# Editing a minibinder against a Robertkochia DUF559 protein

The surface this binder covers is mostly helix, with a short loop at one side, and it mixes hydrophobic side chains with charged ones. It belongs to a DUF559 domain-containing protein from Robertkochia, and the sequence shown may be a single domain.

Target: MRSNFNRKYQTEYRRKLRNEATLYERTLWSKLRGRQLEGRKFRRQAGIGKYIADFYCPSEKMIVELEGPYHYTDQVNERDKERELYFKKLGIKVLRIPNPHSAEALRNVLNEISSQFRPE

Starting binder, 71 residues: QGMTKEEAELAIIFTFLDVLKSPEAKKVIDSYDKVKKIYNKYFSDGSASDLVKETLEMFKEYKEEYEKLNQ

A model of the two together, with the target as the first chain:
């Protein structure tokens, strides 16, 4: 009984931690969807070749990705390098943005994204 | 204390994210009560997005589980 209860709590807690990570992503998406940022269309979880990008704006050839606090393993770094070279070959720029922790930080992220838009 | 609905949405979301980073019993309970009041004031007309609704539900479940373990 006690062990089953603790296992259920740990499952719910891990589910909430996964939801925390996606909550940053969903919050940014809520401000990018519907052409809200200077009329640009973004796609969420966009497939580009064999890779999945957090957000992609086709008209700007721009990927936007939120990064958490951990990028410490060499194996992760090598996959990131291969992925970056693939996108660079396609002419796609990648913006890596720290998770916004406030409404002000979110506004700063949106301003940084739009500052990278090509002149019309 | 007048917020736009957009400001209220972000307040709900970032309050929960702040609790998840550094939870303690008083903060969890007080922050949920704050978020619930904001939700009732700005979204009782049914205008809440799925994101806001789900955030409140996640926070409620988190608070309830925290209370069980810290009684």
């Amino acid at each position: 009984m006690r062990s089953n209860f603790n296992r259920k709590y740990q499952t719910e807690y891990r589910r909430k931690l996964r939801n925390e990570a996606t909550l940053y992503e969903r919050t940014l998406w809520s401000k990018l969807r519907g052409r809200q940022l200077e009329g640009r269309k973004f796609r969420r979880q966009a497939g580009i070749g064999k890779y999945i990008a957090d957000f992609y704006c086709p008209s700007e050839k721009m990927i936007v990705e939120l990064e958490g606090p951990y990028h410490y393993t060499d194996q992760v770094n090598e996959r990131d390098k291969e992925r970056e070279l693939y996108f660079k070959k396609l002419g796609i720029k990648v913006l890596r943005i720290p998770n916004p922790h406030s409404a002000e930080a979110l506004r700063n992220v949106l301003n940084e994204i739009s500052s990278q838009f090509r002149p019309e | 204390q007048g917020m736009t609905k957009e400001e209220a949405e972000l307040a709900i979301i970032f309050t929960f994210l702040d609790v998840l980073k550094s939870p303690e019993a008083k903060k969890v309970i007080d922050s949920y009560d704050k978020v619930k009041k904001i939700y009732n004031k700005y979204f009782s007309d049914g205008s809440a997005s799925d994101l806001v609704k789900e955030t409140l539900e996640m926070f409620k479940e988190y608070k309830e589980e925290y209370e069980k373990l810290n009684q």

The binder's helix 1 lies against target E20, L23, Y24, K31 and the stretch around H101, while its helix 3 runs past target E12, R15, K16, N19, L23 and R26.

Every structure and effect described here comes from computer prediction, not from measurement. Each round edits the best design so far, called the reference, and is compared with it. Edits are always to the binder.

## Round 1: K21→Q and E65→R

K21, in helix 1, only grazes target E20, Y24 and H101. E65, in helix 3, rests against target E12, a like charge. What's the binding verdict on this pair?

Result: Favorable, with stronger binding predicted. Both edits enter the reference.

Q21 hydrogen-bonds to target E20 and Y24 and packs against H101. R65 forms a salt bridge with target E12, though it also lies against the positive R15. Better polar pairing probably helps, but the credit cannot be divided between the edits.

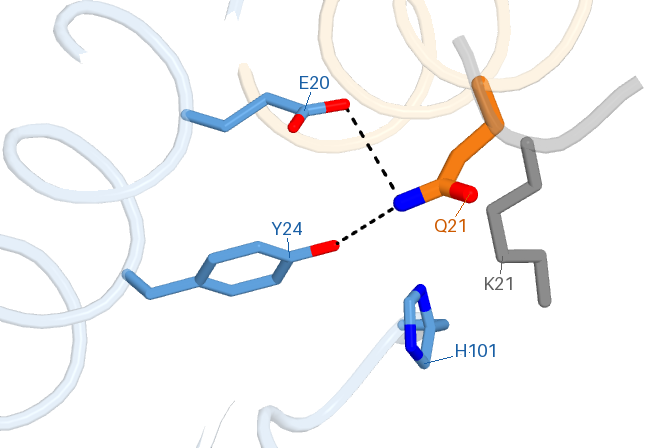
K21→Q beside target E20, Y24 and H101, with the old side chain gray, the new one orange and target residues blue. These views use one predicted model apiece and draw its polar contacts as dashes; only those that persist from model to model count as bonds in the text.

## Round 2: L17→M

Binder L17, in helix 1, packs against target E20, L23 and Y24. Which way do you expect methionine to shift affinity?

Result: Sharply downward in the prediction. The reference stays.

M17 keeps target L23 and Y24 but loses E20. New contacts, from binder F14 to target L106 and binder Q21 to target H101, do not compensate. Leucine's branched shape may fit this spot better than a flexible, unbranched chain.

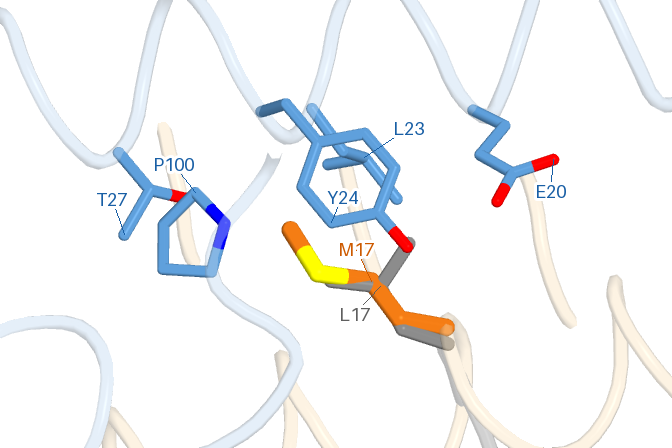
L17→M among target E20, L23, Y24, T27 and P100.

## Round 3: E9→D

In the reference, E9 of helix 1 makes only marginal contact with target K31. What verdict would you give the shorter acid?

Result: Very unfavorable; predicted binding goes far down, and the edit is dropped.

D9 has no steady target contact. Further away, binder T55 loses target L23 and binder L69 loses target E12. The binder may sit slightly differently, but the local contacts do not explain so large a fall.

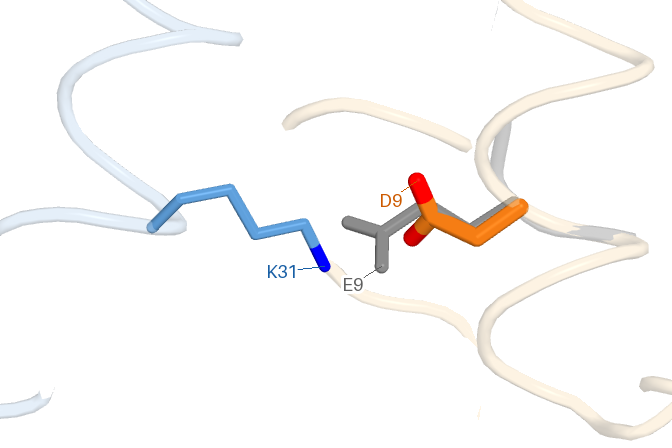
E9→D near target K31.

## Round 4: L51→W and L69→S

Both leucines are in helix 3, L51 against target R26 and L69 against target Y9 and E12. What's the binding verdict on replacing them?

Result: Unfavorable, with much weaker binding predicted. Neither edit is kept.

The variant has no reliable placement on the target, so its contacts cannot be read. Tryptophan may be too bulky, or serine may give up useful packing.

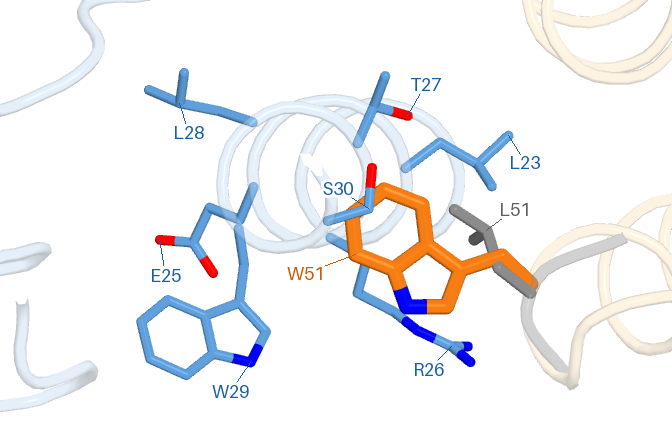
L51→W, laid onto the reference pose, near target L23, R26, T27 and S30.

## Round 5: L20→E and L51→Y

L20, in helix 1, packs against target K16 and E20 and has a backbone hydrogen bond with K16. L51 leans on target R26. Can you predict the direction of affinity?

Result: Downward; affinity is expected to drop steeply. The reference is unchanged.

Again the complex cannot be modelled with confidence. The new glutamate could be repelled by target E20, and tyrosine could fit poorly beside target R26. Either might be responsible.

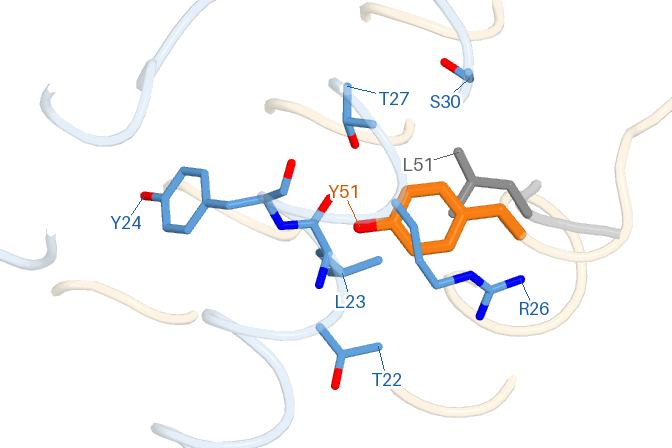
L51→Y, laid onto the reference pose, near target L23, R26, T27 and S30.

## Round 6: L17→K

Binder L17 sits against target E20, L23 and Y24. How would you judge a lysine here?

Result: Unfavorable; computed binding falls a long way, and leucine stays.

The binder adopts a different pose, in which K17 touches the target's own L17. A charge is probably hard to accommodate against target L23 and Y24, even with an acid nearby. With methionine also faring badly, this position seems to need both leucine's hydrophobicity and its shape.

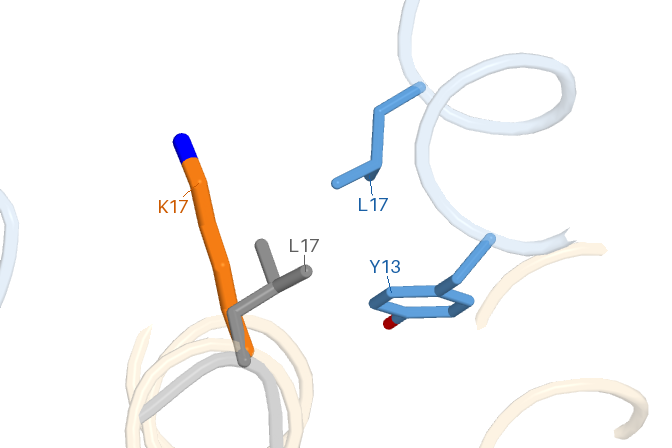
L17→K, with the old binder laid onto the new pose, near target Y13 and L17.

## Round 7: E6→D and F16→Y

In helix 1, E6 forms a salt bridge with target K31, and F16 packs against target L23. What's the binding verdict?

Result: Indifferent, with no real change predicted. The edits are not carried forward.

D6 keeps the salt bridge and Y16 keeps the packing. Binder L10 gains target K31 and binder F14 gains target T27. Binder L20 loses its backbone hydrogen bond, binder T55 leaves target L23, and binder R65 moves away from target R15. These shifts may roughly cancel.

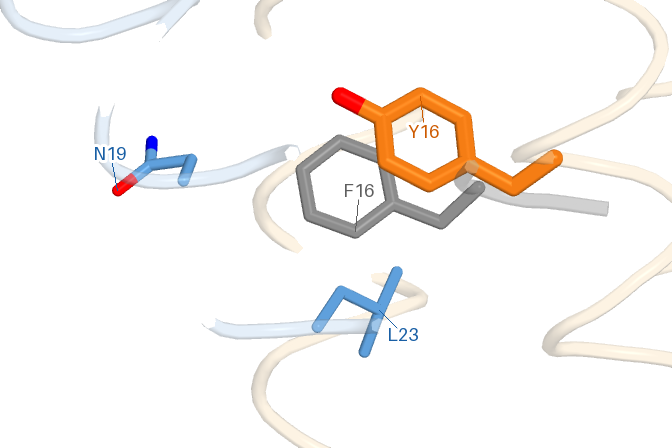
F16→Y beside target N19 and L23.

## Round 8: S31→G and E54→D

S31, in helix 2, has no steady contact with the target. E54, in helix 3, forms a salt bridge with target R26. Where do you expect affinity to go?

Result: Upward; predicted affinity rises, and both edits join the reference.

D54 keeps the salt bridge and also packs against target R26, so the shorter acid may hold the arginine more snugly. G31 remains off the interface, although an indirect contribution cannot be excluded.

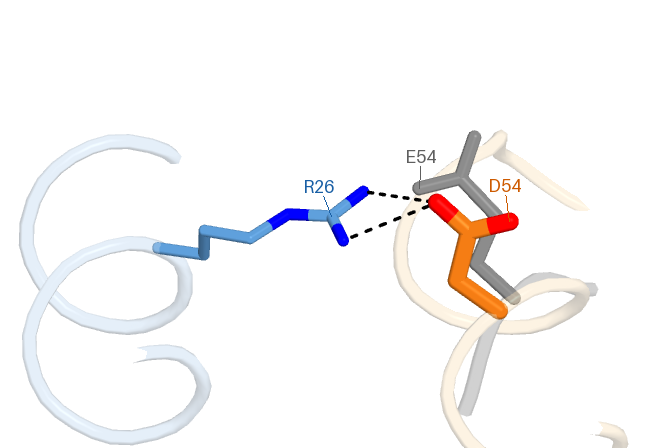
E54→D beside target R26.

## Round 9: L51→I and D54→P

Binder L51 and D54 both pack against target R26, and D54 also pairs with its charge. What verdict would you give these edits?

Result: Strongly unfavorable; predicted binding goes far down. Both are discarded.

No dependable pose emerges. Proline removes the acid and tends to disrupt a helix, while isoleucine moves the branch closer to the backbone. Either could spoil the fit around target R26.

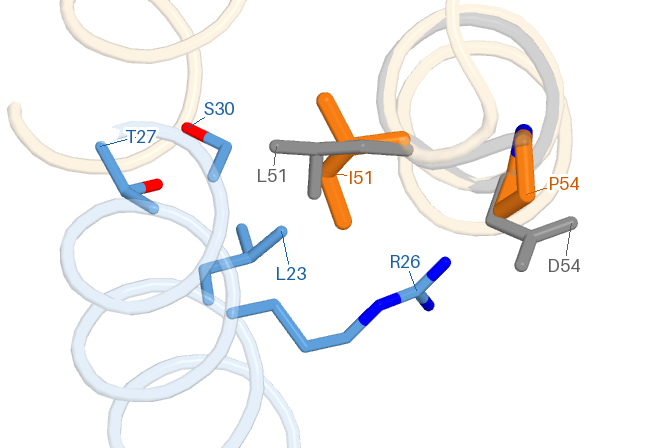
L51→I and D54→P, laid onto the reference pose, near target L23, R26, T27 and S30.

## Round 10: L10→I

L10, in helix 1, packs against target A103 and L106. What's the binding verdict on its isomer?

Result: Unfavorable, with weaker binding predicted. Leucine remains.

I10 touches target A103 but no longer L106. Leucine branches further from the backbone, which probably lets it cover more of this hydrophobic patch.

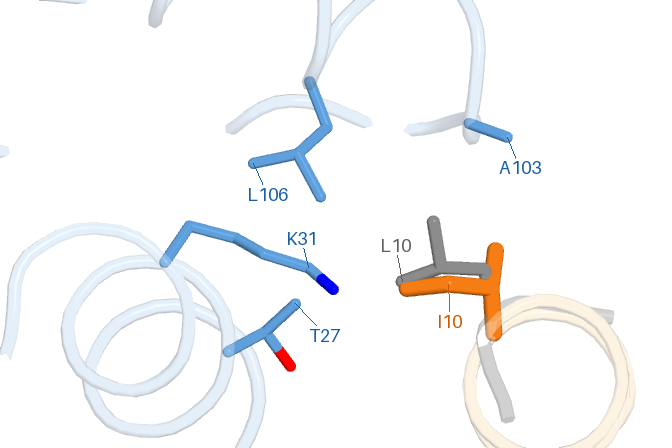
L10→I near target T27, K31, A103 and L106.

## Round 11: A11→D

A11 is in helix 1 but makes no lasting target contact. Which direction do you predict for affinity with an acid here?

Result: Neither; affinity is expected to stay about the same, and the reference stands.

D11 does not engage the target either, which probably explains why the added charge matters so little.

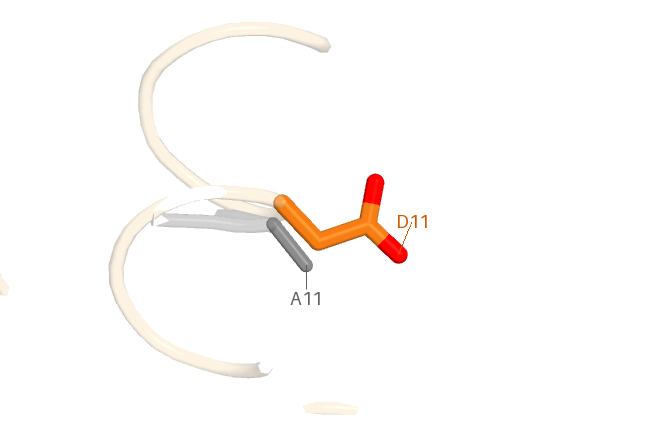
A11→D, with no target residue close enough to be drawn.

## Round 12: E6→Y and F14→Y

Binder E6 pairs with target K31, while F14, also in helix 1, lies against target H101, S102 and A103. How would you rate tyrosine at both positions?

Result: Unfavorable; computed binding goes down. Neither edit is adopted.

Y6 packs against target K31 but cannot form a salt bridge. Y14 keeps phenylalanine's contacts while adding a hydroxyl. The cost could come from the lost charge, an awkwardly placed polar group, or both.

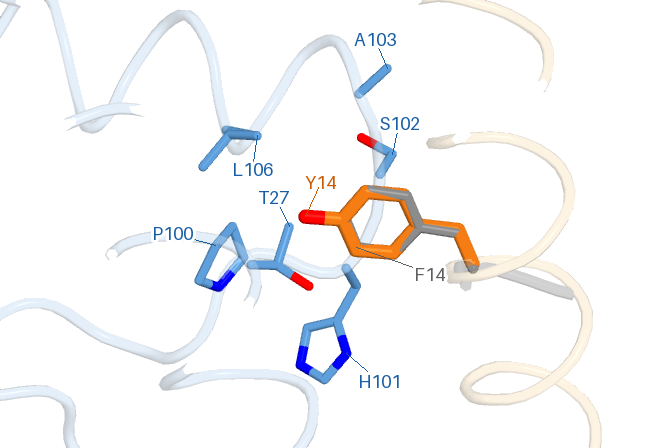
F14→Y near target T27, P100, H101, S102, A103 and L106.

## Round 13: L51→E and D54→T

Binder L51 packs against target R26, and D54 supplies both packing and a salt bridge there. What's the binding verdict on moving the acid to position 51?

Result: Unfavorable, with far weaker binding predicted. The reference holds.

The prediction cannot settle on a pose. An acid near target R26 is apparently not sufficient, and its placement or the leucine's packing may matter too.

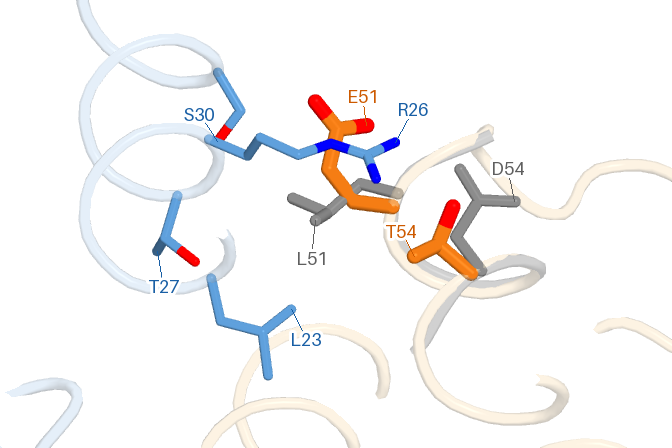
L51→E and D54→T, laid onto the reference pose, near target L23, R26, T27 and S30.

## Round 14: I13→N

I13, in helix 1, just brushes target T27. Which way should asparagine move affinity?

Result: Downward; predicted affinity drops, so isoleucine stays.

N13 hydrogen-bonds to target T27, while binder L10 gains target K31 and binder F14 gains target T27. Added contacts alone do not account for the outcome. The hydrogen bond may not repay the cost of taking a polar amide out of water near target L23.

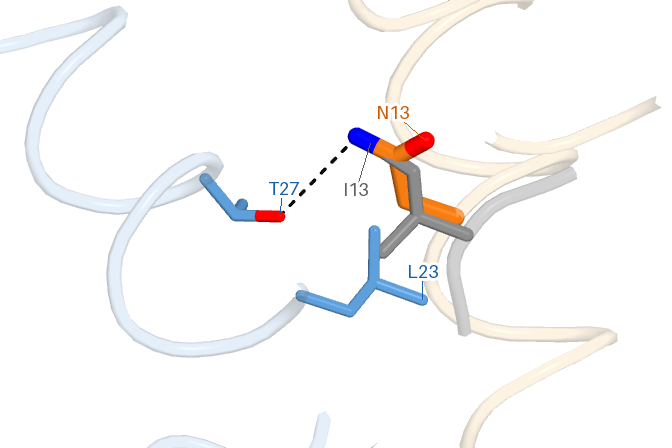
I13→N beside target L23 and T27.

## Round 15: E6→D and D50→P

Binder E6 has its salt bridge with target K31, and D50, in helix 3, hardly reaches target R26. What verdict would you give this pair?

Result: Neutral; predicted binding is essentially flat. The edits are left behind.

This time D6 has no steady target contact, and P50 stays marginal. Binder L10 picks up target K31, and binder L69 loses target E12. The salt bridge at position 6 therefore looks dispensable, at least in this combination.

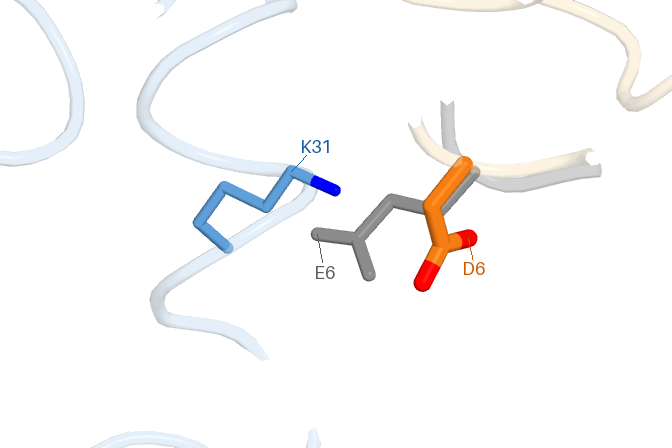
E6→D near target K31.

## Round 16: F16→T

Binder F16 packs its ring against target L23. What's the binding verdict on a much smaller threonine?

Result: Favorable, with stronger binding predicted. T16 enters the reference.

T16 still touches target L23. Binder I13 now packs against target L23 and T27, and binder F14 reaches target L106, although binder M58 loses target L23. Removing the ring may let helix 1 settle closer, which would fit the lack of gain when tyrosine kept a ring here.

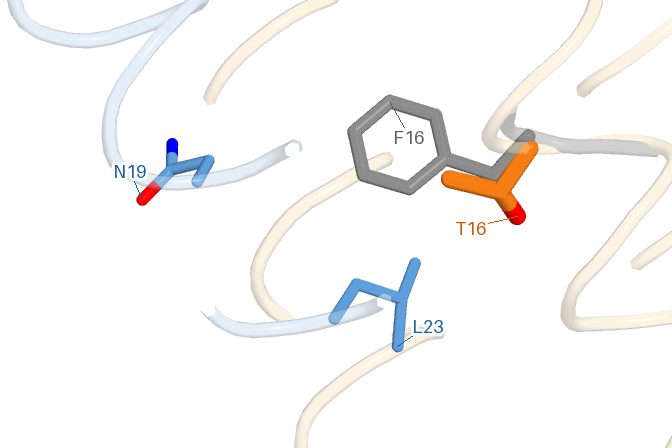
F16→T beside target N19 and L23.

## Round 17: R65→F

Binder R65 packs against target E12 and R15, forming a salt bridge with the first and facing a like charge in the second. Which direction do you predict with phenylalanine?

Result: Downward; affinity is expected to drop. Arginine stays.

F65 only packs against target E12. Binder E61 gains a salt bridge with target R15, but binder T16 loses target L23 and binder L69 loses target E12. Pairing with the target's acid seems worth more than escaping its arginine.

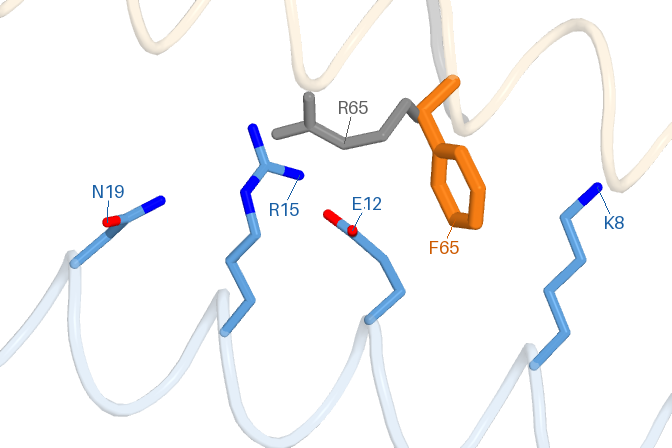
R65→F near target K8, E12, R15 and N19.

## The resulting design

The best design overall comes from round 16 and carries F16→T, K21→Q, S31→G, E54→D and E65→R. Its predicted binding is far better than the starting binder's, and its interface is modelled with confidence.

Final binder: QGMTKEEAELAIIFTTLDVLQSPEAKKVIDGYDKVKKIYNKYFSDGSASDLVKDTLEMFKEYKERYEKLNQ

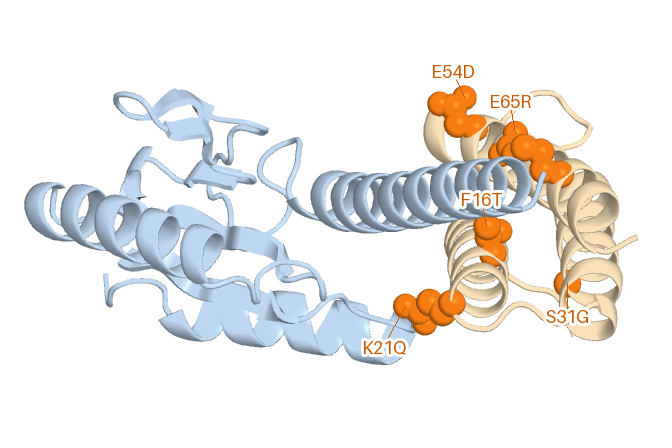
The whole final complex, with the target pale blue, the binder pale orange and side chains that differ from the start as orange spheres.

## What this target wants

The predictions favor a closely fitted, largely hydrophobic face on binder helix 1. It has leucine at 17 against target E20, L23 and Y24, leucine at 10 against target A103 and L106, and isoleucine at 13 against target L23 and T27. Threonine is preferred to a ring at 16. Binder F14 and L20 also carry contacts, though neither was edited alone.

Around this face, the favored designs match the target's polar groups, with glutamine at 21 for target Y24 and H101, aspartate at 54 for target R26, and arginine at 65 for target E12. All arrived in paired edits, and only R65 was later tested by itself. Binder L51 is best retained, since every variant changing it lost a reliable pose, although each carried a second edit.

The predictions argue against a charge at binder position 17, an amide at 13 and a ring at 65. They also warn against seemingly mild swaps such as L17→M, L10→I and E9→D. Position 11 appears tolerant, as do 6 and 50 for the changes in round 15.